Redesigning a nanobody against holo-[acyl-carrier-protein] synthase, one round at a time

The target is a bacterial holo-[acyl-carrier-protein] synthase, and the binder is a nanobody. Residues are numbered sequentially along each chain as shown.

Target sequence: MRVGCDIIAISRIEKIHSRHGKNFLDKFLNPKEQILIKNPATLAGLWAAKEAASKALGVGICELCSFFDIEISKDEKNAPKLKYSQKITKDFNITQTSLSISHDNGFAIAIVAVV

Starting nanobody sequence, the first reference: QVQLVESGGGLVQAGGSLKVSCAASGRIDSSYFLAWFRQAPGKEREFVSGIDWDGITRYADSVKGRFTISRDNTKNTVSLQMDSLKPEDTAVYYCAAQRDPSLAYYLYFIYDYWGQGTQVTVSS

Predicted structure:
């Protein structure tokens, strides 16, 4: 089992988004993922989730695993879901993924487990 | 907190070489990732190369094999040796730093500190 974790200040992501707008969002979120943004906390959670997902593979966001190799969505119960691209799934022999996102006291934290 | 000053830009013919340097002042420690970005007119700043405190390097595909980044932690300098220069390399070159680096080192948005830039012009 592999695990990745990331924590980020919501204000850091909010500042970047305020300065760069949609240009920033387009660098790490596809259009469907951008619909998930409700406030600065959810945006920071999406960033943390993608960082955590890349850390779970032991590589981080790089040539081997881009932001667009990681897709975040919601299930029927509105719970966050994470999916790796087919390339990543094959290269790392991934069979199951789990994502949890939490916010408290100005921070977003994400945890990703991979089997 | 951190100030960055670039030097060494200039005019060079295609196929030539040039070295740009960046002097960092303030408190630089092992938590800092140093990078070079460049910006051509009408384009966004794009990642060129980066180096962490331990000397692990990163390169954009467009410069790999032609450019070499180095870091001197004693002098607080980072340098970019640019060989086999092409007109497409013409840009303002910026030194940048981020503390507690994000794993997404190629996105200019996440860098906290920037120099004023040095012009590199490659003539055909």
């Amino acid at each position: 089992m592999r695990v990745g974790c990331d924590i980020i200040a919501i204000s850091r992501i909010e500042k970047i988004h305020s300065r760069h707008g949609k240009n920033f969002l387009d660098k790490f979120l596809n259009p469907k993922e951008q619909i998930l943004i409700k406030n600065p906390a959810t945006l920071a959670g999406l960033w943390a989730a993608k960082e955590a997902a890349s850390k779970a593979l032991g590589v981080g966001i790089c040539e081997l695993c881009s932001f667009f190799d990681i897709e975040i969505s919601k299930d029927e119960k509105n719970a966050p879901k994470l999916k790796y691209s087919q390339k990543i799934t094959k290269d790392f022999n991934i069979t199951q993924t789990s994502l949890s996102i939490s916010h408290d006291n100005g921070f977003a934290i994400a945890i990703v487990a991979v089997v | 907190q951190v100030q960055l000053v670039e030097s060494g830009g200039g005019l060079v013919q295609a196929g030539g070489s040039l070295k740009v340097s960046c002097a960092a002042s303030g408190r630089i420690d092992s938590s800092y990732f140093l990078a070079w970005f460049r910006q051509a007119p009408g384009k966004e700043r794009e990642f060129v190369s980066g180096i962490d405190w331990d000397g692990i390097t990163r390169y954009a595909d467009s410069v790999k094999g032609r450019f070499t980044i180095s870091r001197d932690n004693t002098k607080n300098t980072v340098s970019l040796q640019m060989d086999s220069l092409k007109p497409e390399d013409t840009a303002v070159y910026y030194c940048a730093a981020q503390r507690d680096p994000s794993l997404a080192y190629y996105l200019y948005f996440i860098y906290d500190y920037w120099g004023q830039g040095t012009q590199v012009t490659v003539s055909s």

Every structure and every change in binding described here is computed: the outcomes reflect how a structure prediction model scores the interface of each variant, and nothing has been measured in a laboratory.

The first round makes two substitutions in the binder's long third loop, CDR3: Ala104→Leu and Ile110→Met. In the reference, Ala104 sits against the target's Trp47, Ile61 and Phe67. Ile110 rests on the target's Trp47, and its backbone hydrogen-bonds to the target's Arg12. With both changes in place, predicted affinity decreases relative to the reference, which therefore stays as it is. The contacts don't show why: Leu104 keeps all of alanine's neighbors and adds Glu51, while Met110 keeps its backbone bond and adds Ile16. One possible reason is that the larger leucine crowds a spot that suits a small side chain, but the round can't separate the two substitutions.

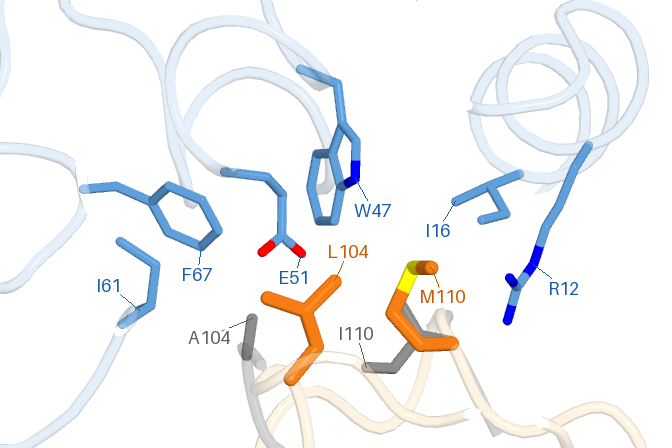
Close-up of Ala104→Leu and Ile110→Met, with the old side chains in gray, the new ones in orange and target residues including Arg12, Trp47, Ile61 and Phe67 in blue. Throughout, dashed lines are the polar contacts of just the one model drawn; only those that persist from model to model count as bonds in the text.

The next round changes one CDR3 residue, Ser102→Met. Ser102 is a small polar residue that hydrogen-bonds to the target's Glu51. When Ser102→Met is modeled, the complex with the target is essentially unaffected, and the reference is kept. Met102 gives up the bond to Glu51 and lies instead against the target's Ile8, Arg12 and Trp47. Nearby, the backbone of the binder's Asp100 gains a hydrogen bond to Arg12, and Leu103 now touches Glu51. A likely reading is that the new nonpolar contact roughly pays for the lost polar one.

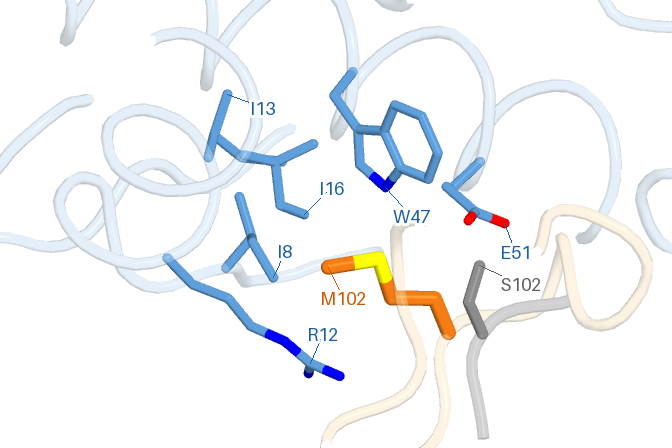
Close-up of Ser102→Met beside the target's Ile8, Arg12, Trp47 and Glu51.

Two more CDR3 substitutions follow: Leu103→Tyr and Leu107→Met. Leu103 lies against the target's Lys55 and Gly60, and Leu107 against its Lys27, Trp47 and Phe67. The predicted effect on affinity is nil, or close to it, so the reference doesn't change. Tyr103 keeps both neighbors, and its backbone now hydrogen-bonds to Glu51. Met107 keeps all three of its neighbors and reaches Phe24 as well. Methionine is about as large and greasy as leucine, which may be why position 107 accepts the swap, though an opposing effect at 103 can't be ruled out.

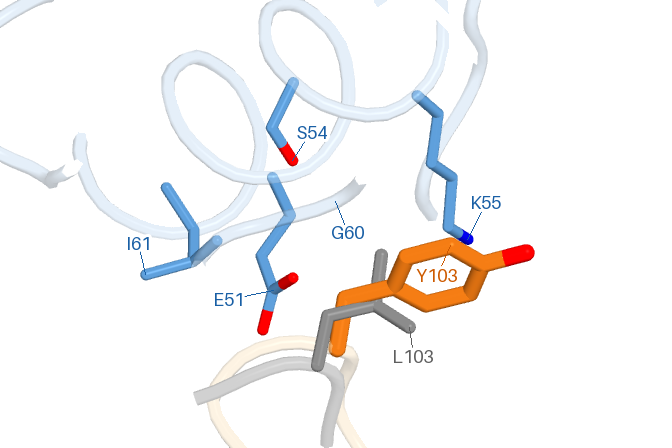
Close-up of Leu103→Tyr beside the target's Glu51, Lys55, Gly60 and Ile61.

This round pairs Ala104→Ile with Phe109→Lys. Ala104 has the same neighbors as before: Trp47, Ile61 and Phe67 on the target. Phe109, further along CDR3, is surrounded by the target's Ile16, His20, Asn23, Phe24 and Lys27. Scored against the reference, the variant is predicted to bind far worse, and it is set aside. The model doesn't settle on a reliable placement, so there are no new contacts to interpret. Lysine at 109 probably contributes, since it puts a positive charge where the target already has Lys27, but the bulkier residue at 104 may matter too.

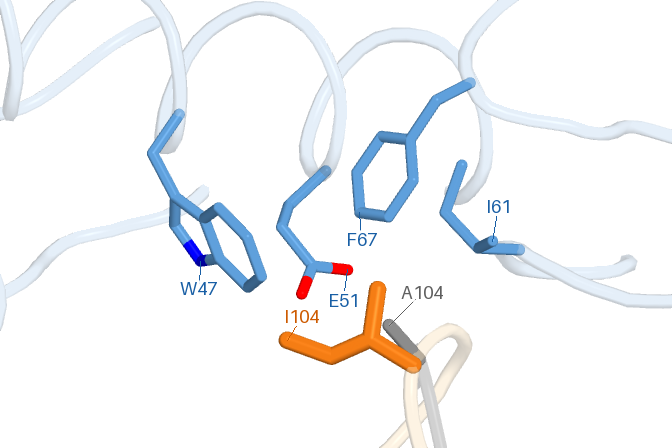
Close-up of Ala104→Ile, with the variant laid onto the earlier design's pose, near the target's Trp47, Ile61 and Phe67.

Position 109 changes again, this time to another aromatic residue, in the pair Tyr108→Asn and Phe109→Tyr. In the reference, Tyr108 touches the target's His20, and Phe109 fills the same pocket as before. After these substitutions, the binder is predicted to hold on to the target more loosely than the reference does, and the reference remains. Asn108 has no lasting contact with the target. Tyr109 keeps most of phenylalanine's neighbors but loses Asn23, and the binder's Glu44, in the framework, loses its hydrogen bond to that same Asn23. A new bond from the backbone of Ala104 to Glu51 evidently doesn't compensate. Losing the aromatic ring at 108 is a plausible cause, though tyrosine's added hydroxyl at 109 could be another.

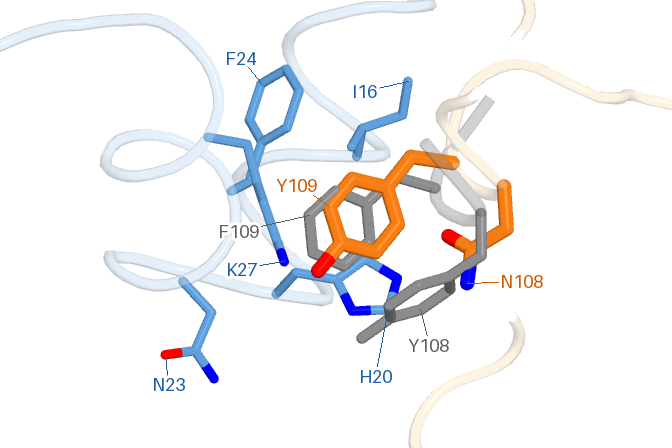
Close-up of Phe109→Tyr and Tyr108→Asn beside the target's His20, Asn23, Phe24 and Lys27.

The following round combines Ser102→Glu with Tyr105→Asn. Ser102 still hydrogen-bonds to the target's Glu51, while Tyr105 only grazes Ile61 and Cys62. Predicted affinity matches that of the reference, which is retained. Glu102 sits uncomfortably near two target residues of its own charge, Asp6 and Glu51, yet it also hydrogen-bonds to Trp47 and touches Ile8. Asn105 makes no lasting contact. Elsewhere, the binder's Gln98 bonds to Arg12, and the backbone of Ala104 bonds to Glu51. The gains and the charge repulsion may cancel out, and Tyr105 had little contact to lose.

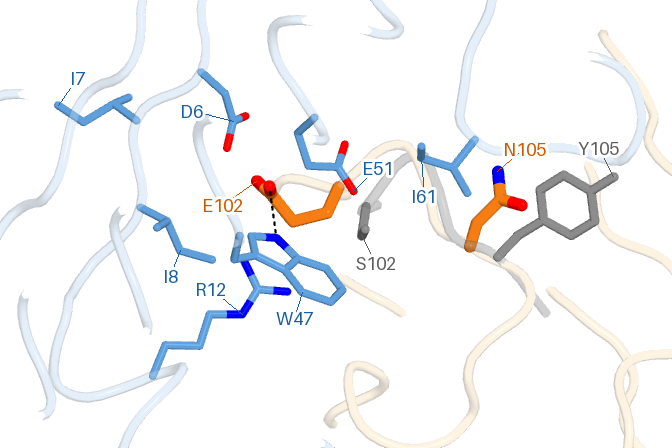
Close-up of Ser102→Glu and Tyr105→Asn beside the target's Asp6, Ile8, Trp47 and Glu51.

Asp100→Asn and Leu103→Thr come next, both in CDR3. Asp100 has only slight contact with the target's Arg12, and Leu103 lies on Lys55 and Gly60. When the pair is modeled, the complex with the target is stabilized, and this variant becomes the new reference. The backbone of Asn100 now hydrogen-bonds to Arg12. Thr103 bonds to Glu51 through both its backbone and its side chain, and its side chain also bonds to the backbone of Ile61. Gln98 gains a bond to Arg12 too. Threonine's hydroxyl can form hydrogen bonds that leucine's side chain cannot, which probably helps, but the round doesn't divide the credit between the two substitutions.

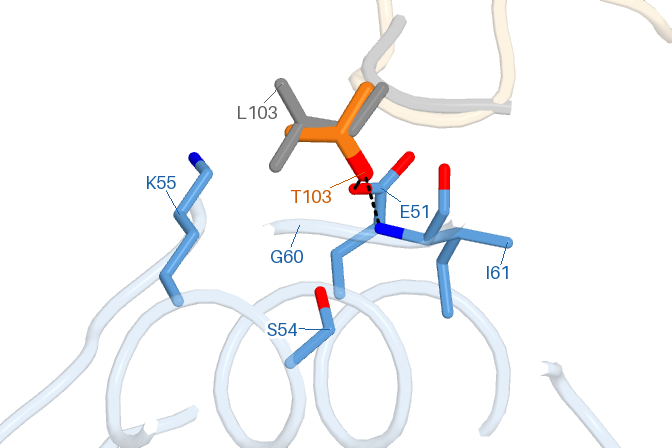
Close-up of Leu103→Thr beside the target's Glu51, Lys55, Gly60 and Ile61.

A single substitution follows, Phe109→Leu. Phe109 is still the aromatic residue set among the target's Ile16, His20, Asn23, Phe24 and Lys27. The expected effect on affinity is beneficial, and because nothing else was changed, the gain belongs to this substitution. The variant becomes the reference. Oddly, Leu109 itself touches fewer residues: His20, Phe24 and Lys27. The gains are around it. Tyr108 now hydrogen-bonds to Asn23, Ile110 reaches Ile16, and the backbone of Arg99 bonds to Arg12. Perhaps the smaller side chain lets its neighbors settle closer to the target.

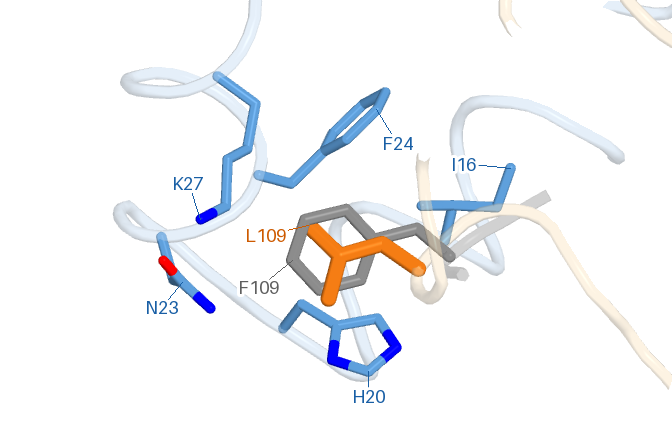
Close-up of Phe109→Leu beside the target's Ile16, His20, Asn23, Phe24 and Lys27.

Three substitutions now go in together: Ser102→Phe, Tyr108→Glu and Leu109→Phe, the last restoring the original residue. In the reference, Ser102 bonds to the target's Glu51, Tyr108 bonds to its Asn23, and Leu109 lies on His20, Phe24 and Lys27. Scored against the reference, this variant's predicted binding is worse, and it isn't carried forward. Phe102 gains broad contact with Ile8, Arg12, Trp47 and Glu51, and Phe109 touches Asn23 again, but Glu108 has no lasting contact. The binder's Glu44 and Gln98 also lose their hydrogen bonds to Asn23 and Arg12. Those lost polar contacts may outweigh the added aromatic surface; which substitution causes them is unclear.

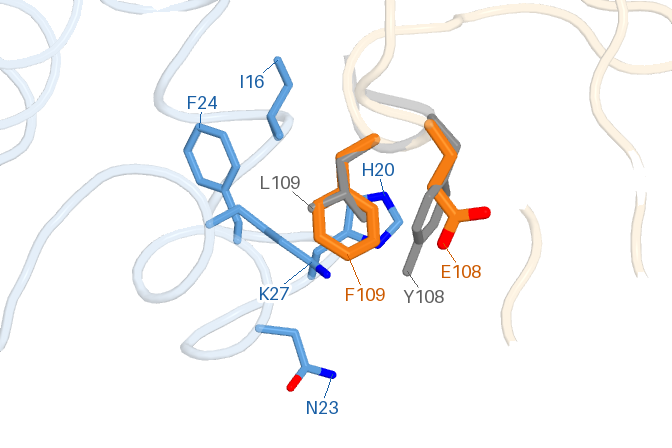
Close-up of Leu109→Phe and Tyr108→Glu beside the target's His20, Asn23, Phe24 and Lys27.

Asn100→Lys and Ile110→Pro are the next pair. The backbone of Asn100 bonds to the target's Arg12, and Ile110 sits against Ile16 and Trp47. With both substitutions, the binder is predicted to hold on to the target far more loosely than the reference does, so the reference stands. The model gives no dependable placement for the variant, and the new contacts can't be read. Proline restricts the backbone, which could disturb a loop that relies on its shape, but Lys100 also brings a positive charge near Arg12, and either could be responsible.

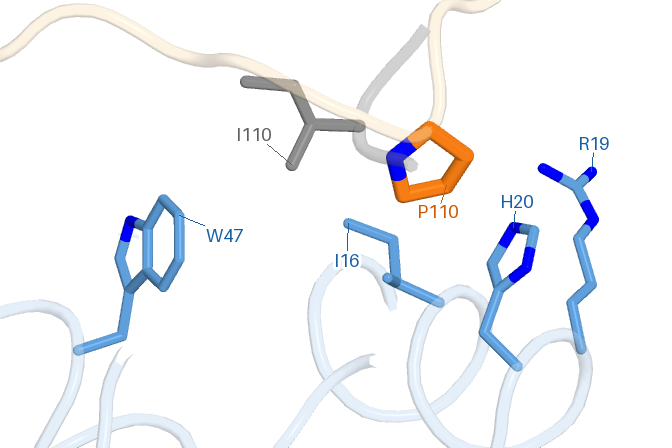
Close-up of Ile110→Pro, with the variant laid onto the earlier design's pose, near the target's Ile16 and Trp47.

This round changes Gln98→Leu and Tyr106→Arg. Gln98, at the start of CDR3, hydrogen-bonds to the target's Arg12, and Tyr106 lies on Ile61. Predicted affinity increases relative to the reference, and the variant takes its place. Leu98 keeps only a faint contact with Arg12, so that bond is gone. Arg106 forms a salt bridge with Glu63. Leu109 gains a backbone bond to His20 and contact with Asn23, while Glu44 loses its bond to Asn23. The attraction between Arg106 and Glu63 is the likeliest source of the gain, although the two substitutions weren't tested apart.

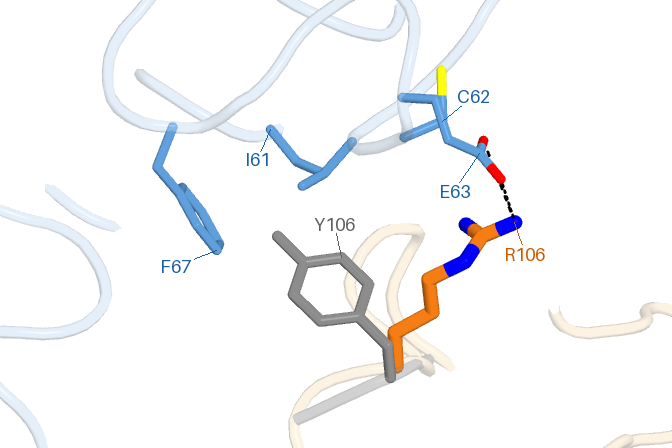
Close-up of Tyr106→Arg beside the target's Ile61, Cys62, Glu63 and Phe67.

Position 106 changes again in a set of three: Arg106→His, Ile110→Thr and Tyr111→Phe. Arg106 holds the salt bridge to the target's Glu63, Ile110 rests on Ile16 and Trp47, and Tyr111 makes slight contact with Arg19. When the three are modeled together, the complex with the target is strongly destabilized, and the reference is unchanged. Again no trustworthy placement emerges. Histidine carries less positive charge than arginine near neutral pH, and threonine is smaller and more polar than isoleucine, so the loss of either original side chain could explain the drop.

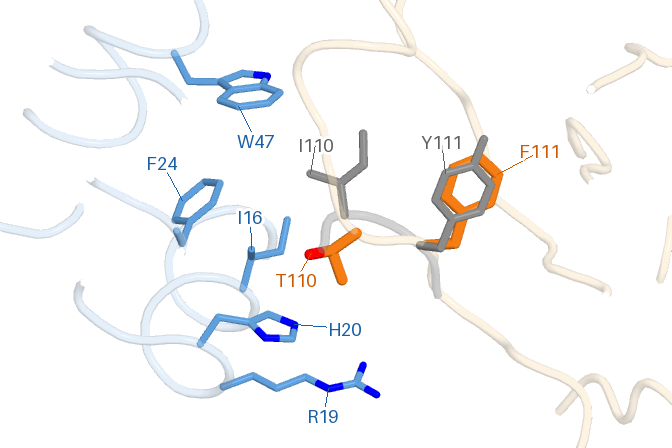
Close-up of Ile110→Thr and Tyr111→Phe, with the variant laid onto the earlier design's pose, near the target's Ile16, Arg19 and Trp47.

Another set of three follows: Asp52→Tyr in the second loop, CDR2, with Pro101→Gly and Ser102→Met in CDR3. Neither Asp52 nor Pro101 has a lasting contact with the target, and Ser102 bonds to Glu51. The effect on affinity is predicted to be beneficial, and the variant becomes the reference. Tyr52 still has no lasting contact. Gly101 lightly brushes Asp6, Ile8 and Arg12, while Met102 lies against Ile8, Arg12, Ile16 and Trp47. Ser102→Met alone made no difference to the starting design, so the gain may depend on its partners or on the altered surroundings. Glycine's flexibility could help the loop settle, but this isn't isolated.

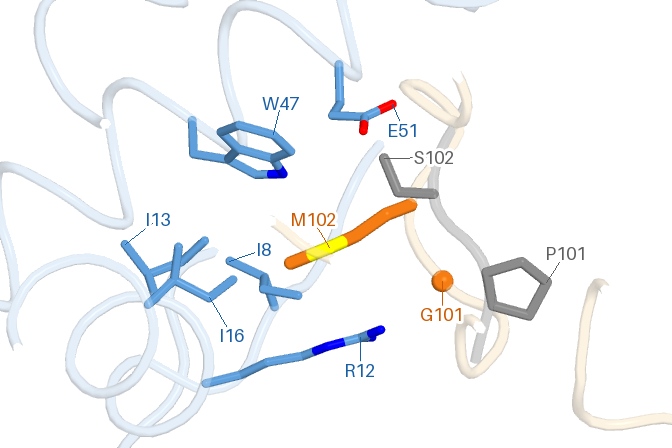
Close-up of Ser102→Met and Pro101→Gly beside the target's Ile8, Arg12, Ile16 and Trp47.

One substitution is made next, Arg99→Glu, which reverses a charge. Arg99 lies along the target's Arg12 and bonds to it through its backbone, although the two positive side chains are close together. Scored against the reference, the variant's predicted binding is equivalent, and the reference stays. Glu99 keeps the backbone bond but loses the side-chain contact. Relief from the like charges may offset that loss, leaving the backbone bond as the part that persists.

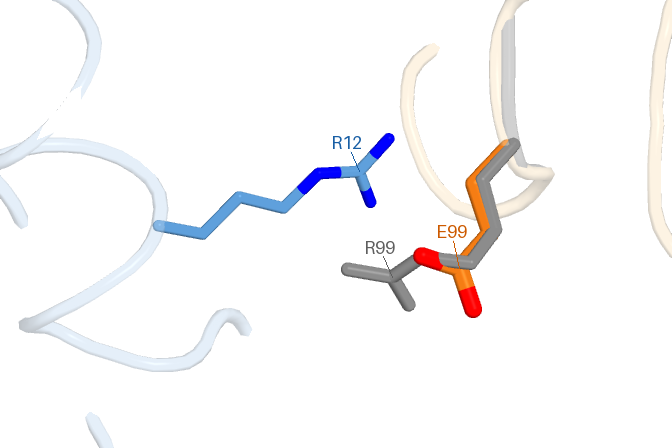
Close-up of Arg99→Glu beside the target's Arg12.

Three neighboring CDR3 positions change at once: Leu107→Trp, Leu109→Met and Ile110→Tyr. Leu107 lies on the target's Lys27 and Trp47. Leu109 touches His20, Asn23, Phe24 and Lys27 and has a backbone bond to His20. Ile110 sits on Ile16 and Trp47. After the substitutions, the binder is predicted to hold on far more loosely than the reference does, and it is dropped. Trp107 moves to Ile61, Met109 keeps its neighbors but not its backbone bond, and Tyr110 trades Ile16 for Phe67. Asn100 also loses its backbone bond to Arg12. Two large aromatic residues probably don't fit where leucine and isoleucine did.

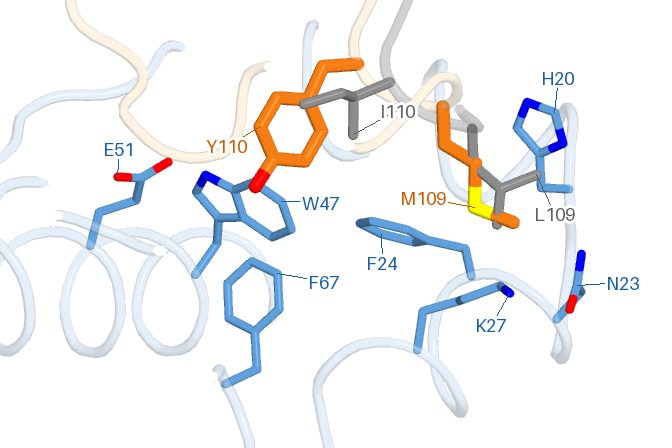
Close-up of Leu109→Met and Ile110→Tyr beside the target's His20, Phe24, Lys27, Trp47 and Phe67.

Leu107→Trp and Leu109→Met return, now with Asn100→Ile and with Ile110 left alone. The reference contacts are those just described, with the backbone of Asn100 bonded to the target's Arg12. Predicted affinity is again greatly decreased relative to the reference, which remains in place. No reliable placement is found. Since Ile110 is intact here, its replacement isn't needed for a large loss. Tryptophan's bulk at 107 is a reasonable suspect, but Met109 was present both times, so the two can't be told apart.

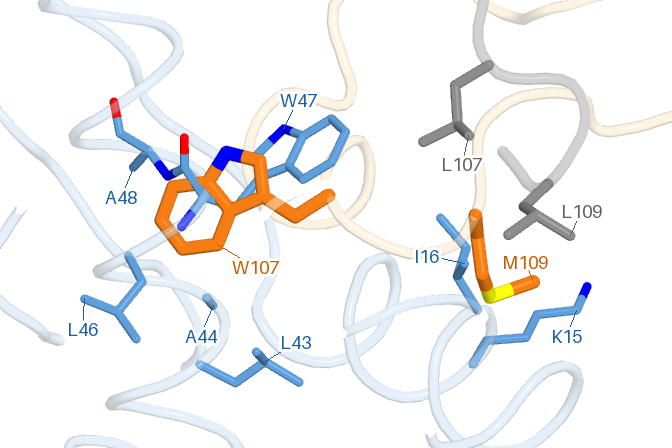
Close-up of Leu109→Met and Leu107→Trp, with the variant laid onto the earlier design's pose, near the target's Ile16, Leu46 and Trp47.

The next pair is Leu109→Phe and Ile110→Ser. Leu109 has its four target neighbors and its backbone bond to His20, and Ile110 its place against Ile16 and Trp47. When the pair is modeled, the complex with the target is strongly destabilized, and the reference holds. Phe109 regains Ile16 but loses the backbone bond. Ser110 gains a backbone bond to Arg12 but no longer touches Ile16 or Trp47, and Arg99 and Asn100 both lose their backbone bonds to Arg12. Serine is too small and polar to replace isoleucine's greasy contact, which probably accounts for part of the loss.

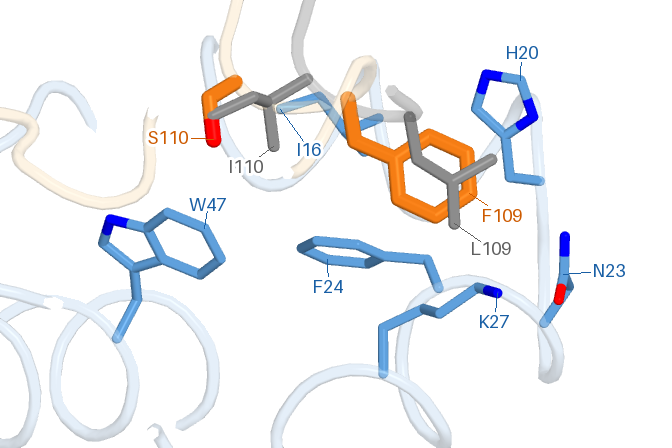
Close-up of Leu109→Phe and Ile110→Ser beside the target's Ile16, His20, Phe24 and Trp47.

Leu98→Gln, Thr103→Ala and Asp112→Thr are tested together. Leu98 and Asp112 each have only marginal contact with the target's Arg12, whereas Thr103 bonds to Glu51 and to the backbone of Ile61. The predicted effect on affinity is strongly detrimental, and nothing is carried forward. Gln98 recovers a hydrogen bond to Arg12, and Thr112 has slight contact with Arg19. Ala103 keeps only its backbone bond to Glu51, and Leu109 loses its backbone bond to His20. Alanine has no hydroxyl, so losing threonine's side-chain bonds is a likely cause, though not a proven one among three changes.

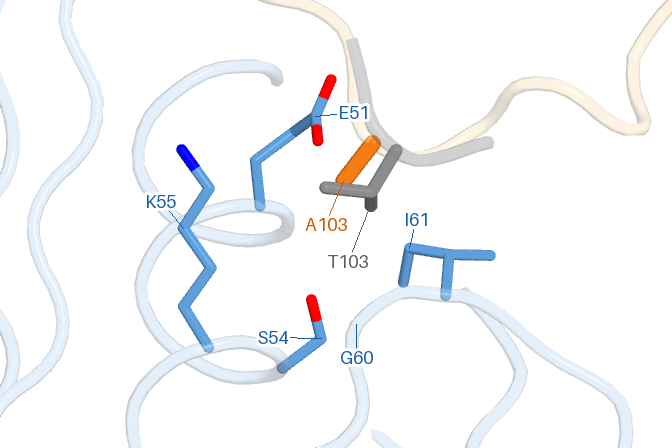
Close-up of Thr103→Ala beside the target's Glu51, Gly60 and Ile61.

The last round joins Arg58→Tyr, in CDR2, with another Leu109→Phe. Arg58 has no lasting contact with the target, and Leu109 is placed as before. Scored against the reference, the variant's predicted binding is worse, so the reference is final. Tyr58 makes no lasting contact either. Phe109 keeps the same four neighbors but loses its backbone bond to His20, while Leu107 gains Phe24. Phenylalanine's bulk may cost the loop that backbone bond. The loss is smaller than when Phe109 came with Ser110, which fits a separate cost for removing Ile110.

The overall best is therefore the variant from the round that introduced Tyr52, Gly101 and Met102. It also carries Leu98, Asn100, Thr103, Arg106 and Leu109, and it is predicted to bind far better than the starting design.

Final nanobody sequence: QVQLVESGGGLVQAGGSLKVSCAASGRIDSSYFLAWFRQAPGKEREFVSGIYWDGITRYADSVKGRFTISRDNTKNTVSLQMDSLKPEDTAVYYCAALRNGMTAYRLYLIYDYWGQGTQVTVSS

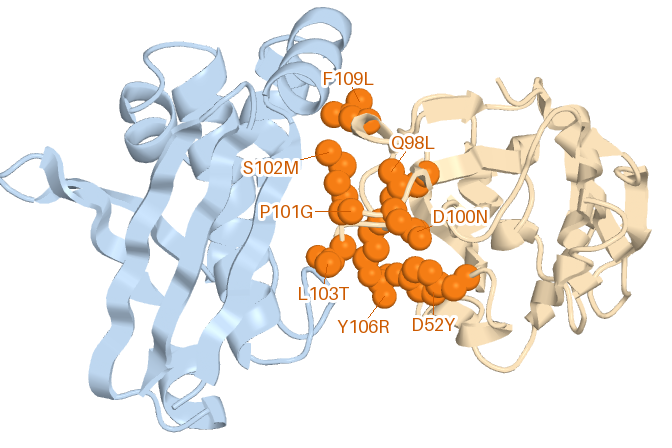
The whole final complex, with the target in pale blue, the binder in pale orange and the side chains that differ from the start shown as orange spheres.

What does this target want from a binder? The predictions favor a CDR3 that sets modest greasy side chains against the target's helices and places polar or charged groups at the edges. At 109, leucine is preferred to phenylalanine, the clearest lesson here because that swap was tested alone; tyrosine, lysine and methionine appeared only in losing combinations. At 110, isoleucine against Ile16 and Trp47 looks worth keeping, since every replacement came with a loss, though always in company. At 107, leucine serves well, methionine seems tolerated and tryptophan is best avoided. Position 104 appears to want a small residue such as alanine.

Around these, threonine at 103 suits Glu51 and the backbone of Ile61, and arginine at 106 suits the negative charge of Glu63. Both inferences rest on combined changes. Position 102 is forgiving: serine, methionine and glutamate scored alike in the starting design, and methionine belongs to the final one. At 99 and 100, the backbone bonds to Arg12 seem to matter more than the side chain, at least at 99, where arginine and glutamate are predicted to be equivalent. The framework's Glu44, never changed, offers a salt bridge to Lys27. The predictions advise against oversized aromatic residues in the tight parts of CDR3, polar replacements for Ile110, and a lysine facing Lys27. They also show that counting contacts isn't enough: leucine at 109 touched less than phenylalanine did, and still came out ahead.